Mutations in a minibinder against a HicB family antitoxin

The target was the type II toxin-antitoxin system HicB family antitoxin from a Chloroflexota bacterium.

Target sequence: MADMIGTTSSRPKVGHERKTYRVEAERDGRWWVASMAEIKGAHTQARRLDQLELMARDVISLMLDVPEDSFDIDIHASLPEDVEDLAARTREARSRADASADEANEFTREAVPRLLAKGLPVRDVAVILGLSFQRVSQLARSLQPNHA

Starting binder sequence: DEDDEEREENLKKIKKLAEKLKKRYKADPEMTIEELVGGLRRFAKGKLGESAESVIEELDELIEELQ

The predicted pose of the binder on its target:
């Protein structure tokens, strides 16, 4: 049954598209101090970056008069110059590694059942794909439909 | 005048933030009073500059009621 009536269109969440606000964090003693260039006069601080996200969320919600859960926050922590480039390169390298791992997992989930369907033993599938026998066995069991 | 009106609006925002943080303090077991006061102080300094200290001192009692 298709709901062709827009009676639920009065819900406010439709009129507030989700935005991501950039928060710049700098060390000042034992504090991370937040500033938000997109929101004039919006500053706060916290001892940890996860707490800073919570403090910044309250400030943004107040300053823009929007619900606390209607937006995302992207914290960029400034570091001493001698380590900032290394930290950035580390984050990029780790991000690329994670993406490659995700891709490998996607291919593995496709390849294992196809190779098994060709009649290959689990151990041979493991050798061919460069996986442990245990991982191939686990995938084979988790990809089986319920035996109903 | 304009400066007085801007200061009054800033004080209003500082008080509103204090109330929001008070509610968060009650809801979040990892939030400490030091975190609340620190965050509020930084916000107030951004809005009022050097005169923020007297305003924060007036709000300390409100925040300490959470203890």
């Amino acid at each position: 049954m298709a709901d062709m009536i827009g009676t639920t269109s009065s819900r406010p969440k439709v009129g507030h598209e989700r935005k991501t606000y950039r928060v710049e964090a700098e060390r000042d003693g034992r504090w991370w101090v937040a500033s938000m260039a997109e929101i004039k006069g919006a500053h706060t601080q916290a001892r940890r970056l996860d707490q800073l996200e919570l403090m910044a969320r309250d400030v943004i919600s107040l300053m823009l008069d929007v619900p606390e859960d209607s937006f995302d926050i992207d914290i960029h922590a400034s570091l001493p110059e001698d380590v900032e480039d290394l930290a950035a390169r580390t984050r990029e390298a780790r991000s690329r590694a994670d993406a490659s791992a995700d891709e490998a997992n996607e291919f593995t989930r496709e390849a294992v059942p196809r190779l098994l369907a060709k009649g290959l033993p689990v151990r041979d599938v493991a050798v061919i794909l460069g996986l442990s026998f245990q991982r191939v066995s686990q995938l084979a069991r988790s990809l089986q439909p319920n035996h109903a | 005048d304009e400066d007085d009106e801007e200061r009054e609006e800033n004080l209003k925002k500082i008080k509103k933030l204090a109330e929001k943080l008070k509610k968060r303090y009650k809801a979040d077991p990892e939030m400490t009073i030091e975190e609340l006061v620190g965050g509020l102080r930084r916000f107030a300094k951004g809005k009022l500059g050097e005169s923020a200290e007297s305003v924060i001192e007036e709000l300390d009692e409100l925040i300490e009621e959470l203890q």

All structures and binding effects described here came from computation, not from measurement.

Carrying Lys16 to Glu in helix 1, the binder was predicted to bind more strongly than the starting design. Both side chains rested against target Leu62, so the contacts did not explain the gain. A change in the local charge balance of this lysine-rich helix may have contributed. This mutant became the template, the design on which further mutations were made.

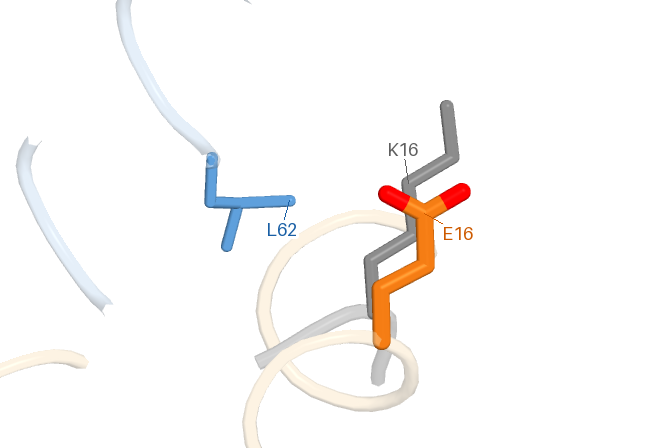
Binder Lys16 to Glu beside target Leu62, with the old side chain in gray, the new one in orange and the target in blue. Dashes in these pictures mark polar contacts in a single prediction; the text counts only contacts that most of the models share.

The mutant combining Leu21 to Phe, Arg24 to Phe, Glu35 to Lys and Gly38 to Trp looked like a far worse binder than the template in the prediction, and could not be placed reliably on the target. In the template, Leu21 lay against target Met55, and Arg24 formed a salt bridge with target Asp58. In helix 2, Glu35 and Gly38 hydrogen-bonded to target Arg47 and Gln45, respectively. A lost salt bridge, a positive charge beside Arg47 and added aromatic bulk were all possible causes.

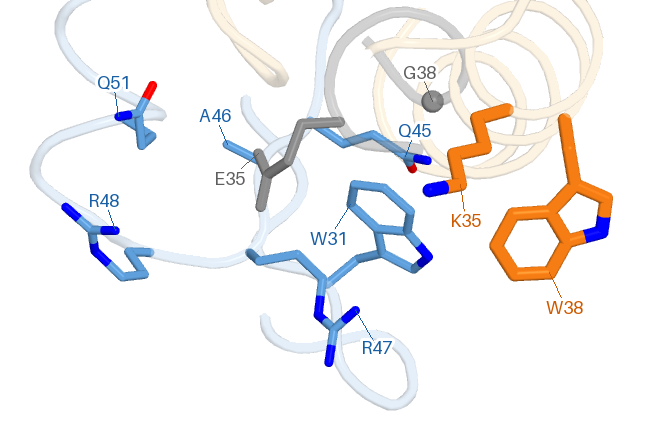
Binder Glu35 to Lys and Gly38 to Trp, overlaid on the template's pose near target Trp31, Gln45 and Arg47.

Following Leu17 to Glu in helix 1, predicted binding was weaker. Leucine had packed against target Asp58 and Val59, whereas glutamate brought a negative charge close to Asp58, probably trading a nonpolar contact for repulsion. Farther away, binder Glu34 lost its salt bridge to target Arg47, and binder Gly39 its backbone hydrogen bond to target Thr44.

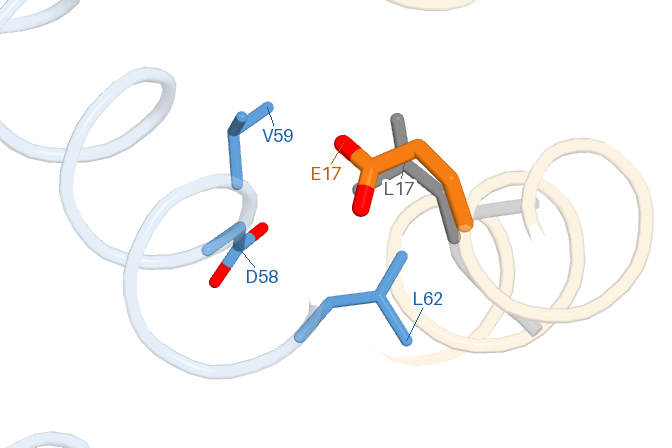
Binder Leu17 to Glu with target Asp58, Val59 and Leu62.

With Arg24 to Met in place, the binder was expected to bind far worse than the template. This helix 1 arginine had lain against target Leu54 while pairing with target Asp58. Methionine is also long and flexible but has no charge, so loss of the salt bridge probably contributed. The mutant had no dependable bound structure in which to check this.

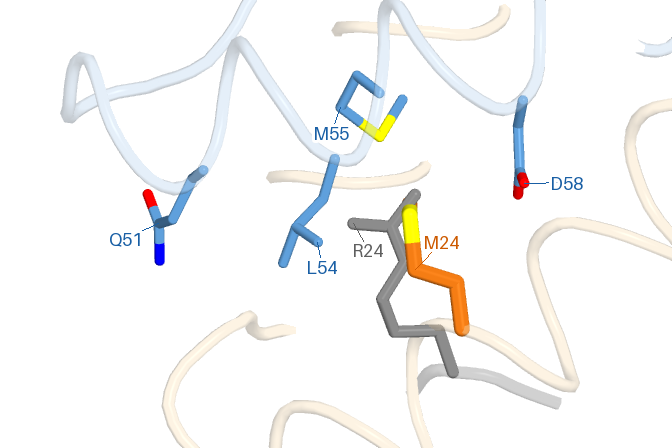
Binder Arg24 to Met with target Leu54, Met55 and Asp58.

Carrying Met31 to Phe, Glu35 to Asp, Lys47 to Leu and Ala52 to Val, the binder was predicted to be stronger than the template. In the loop after helix 1, Phe31 kept the contact with target Met55. In helix 2, Asp35 formed a salt bridge with target Arg47 and a hydrogen bond to target Gln51, where glutamate had leaned on Arg47 and bonded to its backbone. Binder Leu47 met target Met63, as lysine had, while position 52 in helix 3 made no lasting contact.

Elsewhere, binder Lys13, Lys20 and Glu30 gained contacts with target Met63, Leu62 and Gln51, respectively, and binder Leu17 left target Val59. The new charge pair and the hydrophobic partners for the target methionines were plausible sources of the gain, but their effects could not be separated. All four mutations were carried forward in the new template.

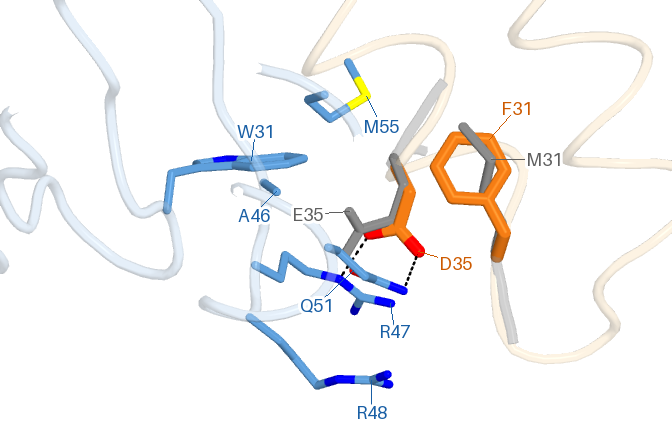
Binder Glu35 to Asp and Met31 to Phe with target Arg47, Gln51 and Met55.

The Arg24 to Glu mutant was modelled as a worse binder than this template. The salt bridge to target Asp58 gave way to a negative charge near both Asp58 and target Glu68, and binder Leu17 and Lys20 lost their packing against target Asp58 and Leu62, respectively. This acidic patch appeared to prefer a positive partner. Charge alone was an incomplete explanation, however, since neutral methionine had caused a larger setback on the earlier template.

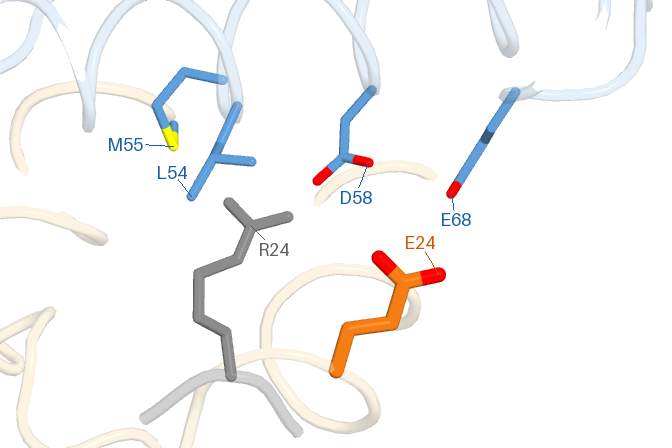
Binder Arg24 to Glu with target Leu54, Asp58 and Glu68.

Following Gly39 to Arg in helix 2, computed binding was much weaker. Glycine had made a backbone hydrogen bond to Thr44, on a strand of the target. Arginine instead bonded to the backbone of target Gln45 and lay against that residue and target Met55. Meanwhile, binder Leu17, Leu21 and Glu30 lost contacts with target Asp58, Met55 and Gln51, respectively. The long side chain apparently made its own contacts at the expense of the close fit that glycine allowed.

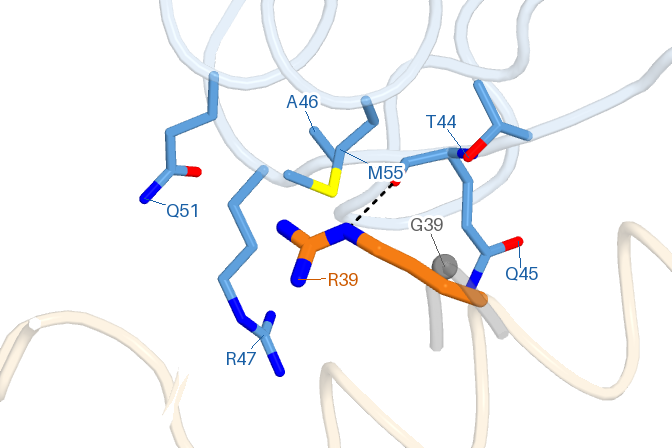
Binder Gly39 to Arg with target Thr44, Gln45 and Met55.

With Glu34 to Leu in helix 2, the binder was expected to bind less well. Glutamate had formed salt bridges with target Arg30 and Arg47 while resting on target Trp31. Leucine could pair with neither arginine and only grazed the tryptophan, suggesting that this site needed an acidic group more than added hydrophobic surface.

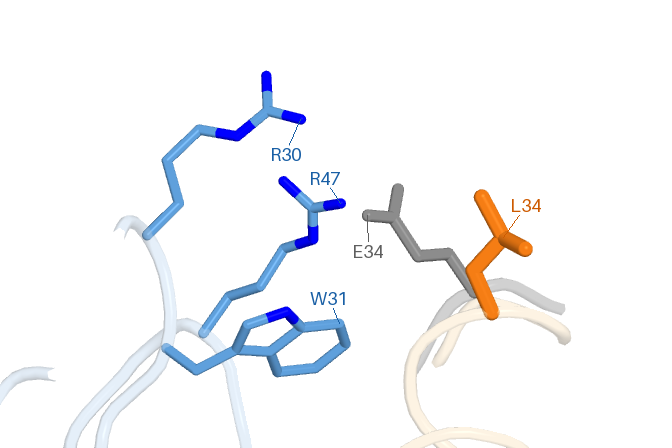
Binder Glu34 to Leu with target Arg30, Trp31 and Arg47.

Carrying Gly39 to Lys, the binder was predicted to be far weaker than the template, and its position on the target became uncertain. As with arginine, a long, charged side chain had been introduced where the binder backbone bonded to target Thr44. Together these mutants suggested that there was little room between helix 2 and the target strand.

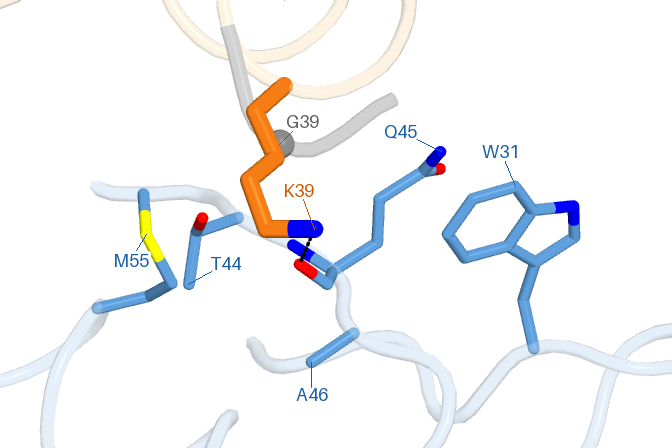
Binder Gly39 to Lys with target Trp31, Thr44, Gln45 and Met55.

The mutant with Leu17 to Glu, Lys20 to Arg and Asp28 to His looked neither better nor worse than the template in predicted binding. Glu17 again sat near the like charge of target Asp58. One helical turn away, Arg20 kept lysine's salt bridge to target Glu68 and added both a salt bridge to Asp58 and a hydrogen bond to its backbone. His28, in the binder loop, only brushed target Leu54, and binder Glu34 lost its contacts with target Arg30, Trp31 and Arg47. Arg20 may have offset the cost of Glu17, although it was not tested alone. The template was retained.

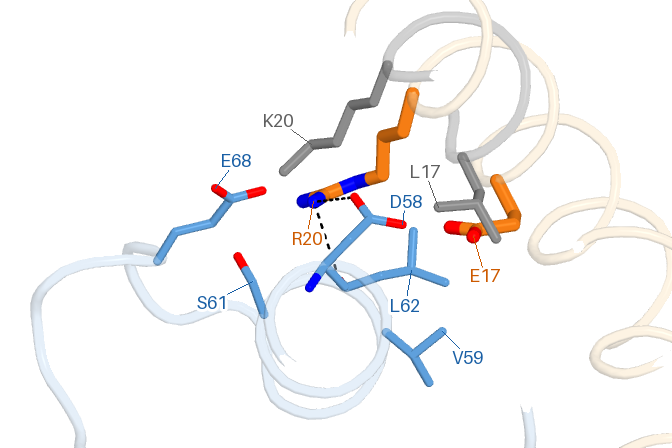
Binder Lys20 to Arg and Leu17 to Glu with target Asp58, Leu62 and Glu68.

Following Lys13 to Phe, Gly38 to Gln, Phe43 to Leu and Leu47 to Tyr, modelled binding was far weaker, and no reliable complex emerged. Binder Lys13, Phe43 and Leu47 had gathered around target Met63, with Phe43 also reaching target Val59, while the Gly38 backbone had bonded to target Gln45. Either reshaping this largely nonpolar cluster or adding a side chain next to the target strand could have spoiled the fit.

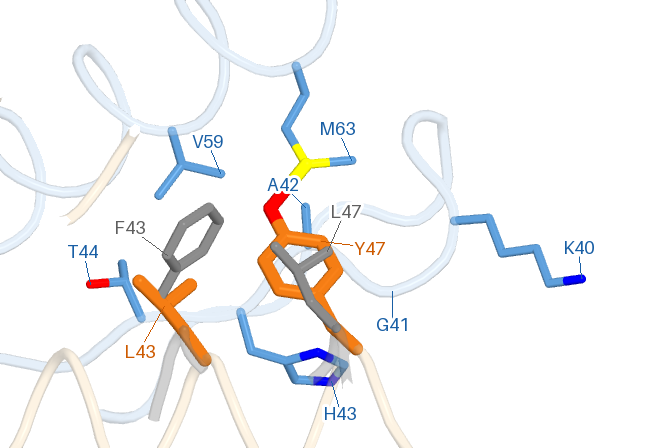
Binder Phe43 to Leu and Leu47 to Tyr with target His43, Val59 and Met63.

With Glu16 to Arg, Leu17 to Phe and Gly39 to Tyr in place, the binder was expected to bind much worse. Arg16 stayed on target Leu62, and Phe17 touched target Val59 and Leu62 where leucine had touched Asp58 and Leu62. Tyr39 pressed against target Trp31, Gln45 and Met55 but lacked the backbone bond to Thr44. Binder Leu21 came away from Met55, and binder Glu34 from target Trp31 and Arg47. Crowding at position 39 was a likely cause, given the single mutants there, though the other mutations may have contributed.

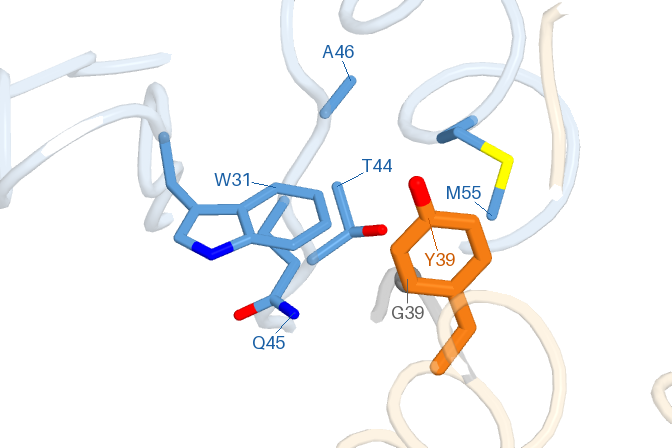
Binder Gly39 to Tyr with target Trp31, Thr44, Gln45 and Met55.

Carrying Leu17 to Met, Phe43 to Met and Gly46 to Leu, the binder was predicted to be much weaker and had no well-defined placement. Leu17 and Phe43 had covered the target helix between Asp58 and Met63, and Gly46 had only skimmed target Gly41 and His43. Flexible methionines may have packed less firmly, or leucine may have lacked room at position 46.

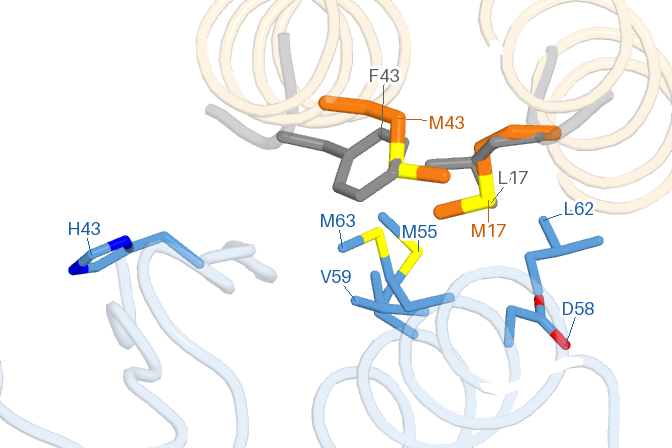
Binder Leu17 to Met and Phe43 to Met with target Asp58, Val59, Leu62 and Met63.

The mutant with Thr32 to Trp, Glu34 to Trp and Arg42 to Tyr was modelled as a far worse binder, with its bound arrangement unresolved. In the template, the loop residue Thr32 hydrogen-bonded to target Arg47, and Glu34 paired with target Arg30 and Arg47. Binder Arg42 stretched from helix 2 across target Val33, His43, Thr44 and Gln45, hydrogen-bonding to Gln45 and forming a salt bridge with target Asp28. Bulky, uncharged rings presumably could not reproduce this polar network.

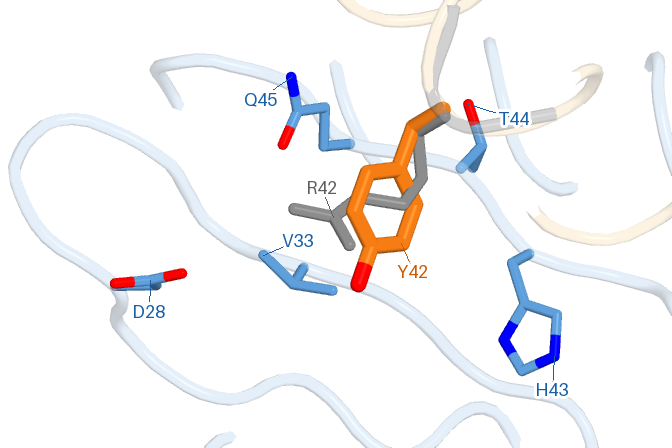
Binder Arg42 to Tyr with target Asp28, Val33, His43, Thr44 and Gln45.

Following Leu40 to Gly, computed binding was far weaker, and the binder could not be positioned with confidence. Leucine had made only a glancing contact with target Met55, too little to explain the loss. Because glycine favors helices poorly and leaves a gap where leucine packed, the mutation may have destabilized helix 2 or the binder's core.

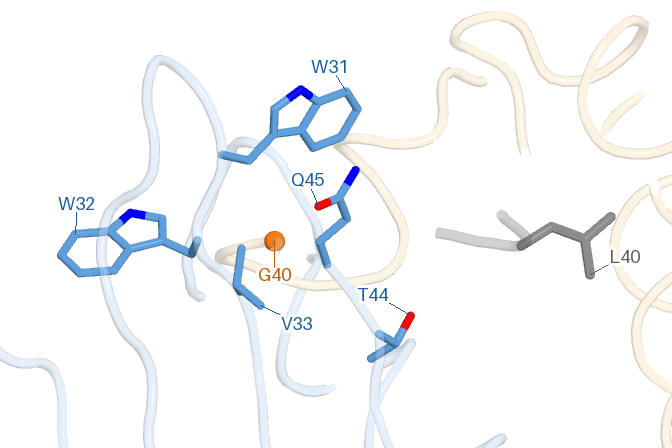
Binder Leu40 to Gly, overlaid on the template's pose with target Trp31, Val33, Thr44 and Gln45.

With Lys13 to Arg, Thr32 to Ile and Phe43 to Tyr in place, the binder was expected to bind far worse. Arg13 scarcely reached target Met63, and Ile32 replaced the hydrogen bond to target Arg47 with simple packing. Tyr43 remained against target Val59 and Met63, but brought a hydroxyl group that may have suited this nonpolar patch poorly. Binder Glu34 also lost its salt bridges, and binder Gly38 its bond to target Gln45, suggesting a wider disturbance that could not be traced to one mutation.

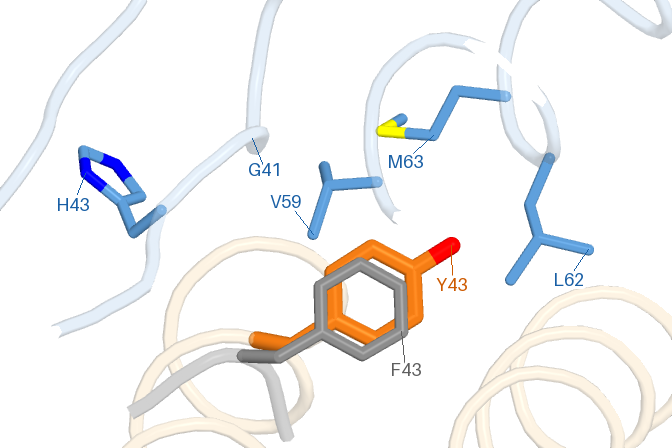
Binder Phe43 to Tyr with target Val59, Leu62 and Met63.

Carrying Glu2 to Met, Lys20 to Arg and Ile63 to Ala, the binder was predicted to be stronger than the template. Arg20 preserved lysine's packing against target Asp58 and Leu62 and its salt bridge with target Glu68, and it again added a salt bridge to Asp58. Arginine's broad guanidinium group is well suited to engaging neighboring carboxylates. Binder positions 2, near the N terminus, and 63, in helix 3, made no persistent target contact before or after, and binder Lys13 lost its contact with target Met63. Arg20 offered the most direct explanation, although indirect effects of the other mutations could not be excluded. All three entered the template.

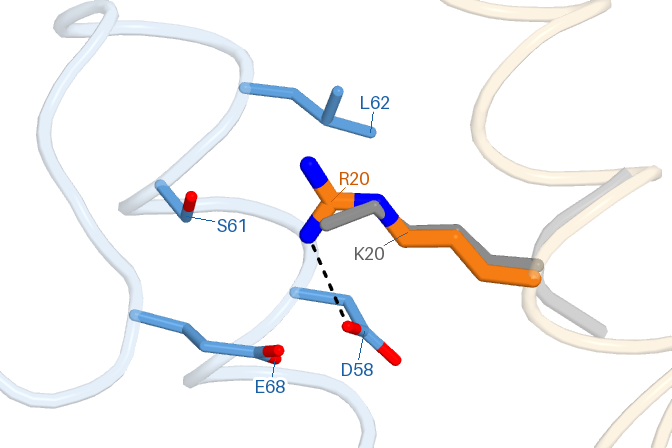
Binder Lys20 to Arg with target Asp58, Leu62 and Glu68.

The mutant with Arg24 to Leu, Asp35 to Glu, Gly39 to Ala and Arg42 to Glu looked like a worse binder than the new template in the prediction. Binder positions 24, 35 and 42 all still touched the target but lost their salt bridges to its Asp58, Arg47 and Asp28, respectively. Binder Arg20 also stopped pairing with Asp58. Ala39 kept the backbone bond to target Thr44 and reached target Met55, so a methyl group seemed easier to accommodate than the larger side chains tried there. The lost charge pairs were a plausible cause of the decline.

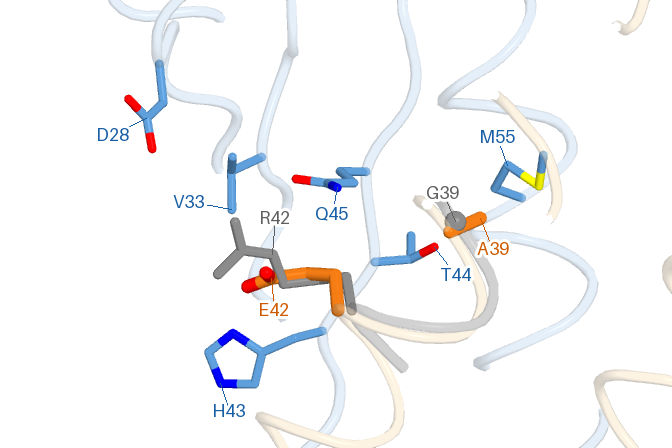
Binder Arg42 to Glu and Gly39 to Ala with target Asp28, Thr44, Gln45 and Met55.

Following Glu16 to Asp, Leu40 to Met and Phe43 to His, predicted binding was much weaker. The shorter Asp16 hardly reached target Leu62, and Met40 had no consistent target contact. His43 still met target Met63 but lost phenylalanine's contact with target Val59. A smaller, more polar ring probably covered this hydrophobic surface less well, though the changes at positions 16 and 40 could also have mattered.

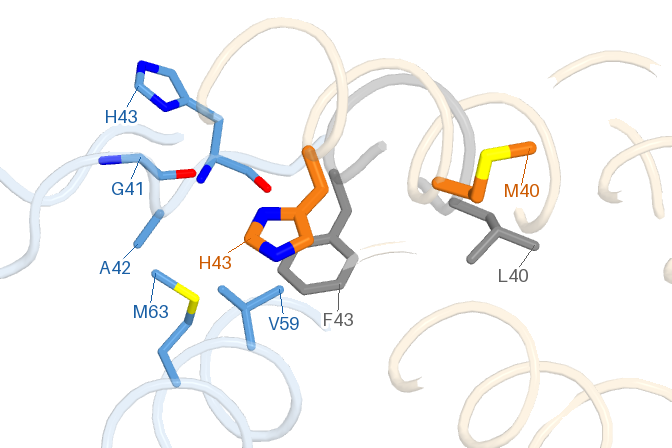
Binder Phe43 to His and Leu40 to Met with target His43, Val59 and Met63.

The best design overall combined Glu2 to Met, Lys16 to Glu, Lys20 to Arg, Met31 to Phe, Glu35 to Asp, Lys47 to Leu, Ala52 to Val and Ile63 to Ala. It was predicted to bind far better than the starting design, and its interface was modelled with confidence.

Final binder sequence: DMDDEEREENLKKIKELAERLKKRYKADPEFTIEDLVGGLRRFAKGLLGESVESVIEELDELAEELQ

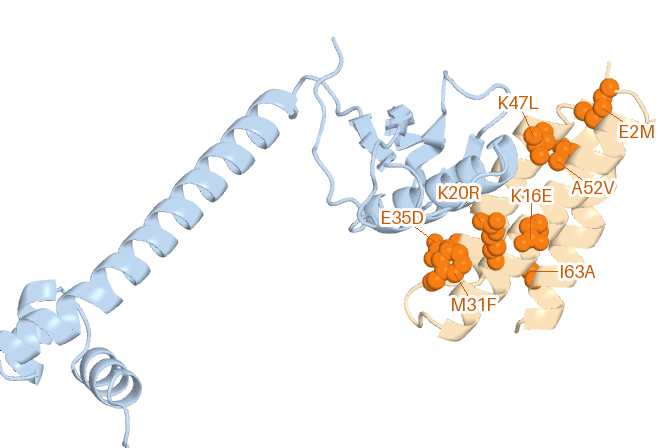
The final complex, with the target in pale blue, the binder in pale orange and side chains that differ from the start as orange spheres.

The predictions favored a binder that matched the target's charged patches and covered its nonpolar helix face. On the binder, this meant arginines at positions 20 and 24 facing the acidic patch of target Asp58 and Glu68, and Arg42 lying across the target strands to reach Asp28. It also meant acidic side chains at 34 and 35 facing the basic patch of target Arg30 and Arg47. Hydrophobic binder residues Leu17, Leu21, Phe31, Phe43 and Leu47 covered target Met55, Val59, Leu62 and Met63, and glutamate was preferred to lysine at binder position 16.

The favored designs also kept Gly38 and Gly39, whose backbones bonded to target Gln45 and Thr44, and Leu40, which probably supported the fold. The predictions argued against large side chains at position 39, acids at 17 or 24 beside target Asp58, and removing the charge at 24 or 34. Replacing Gly38, Arg42 or Phe43 was also disfavored, although that evidence came only from mutants with several changes.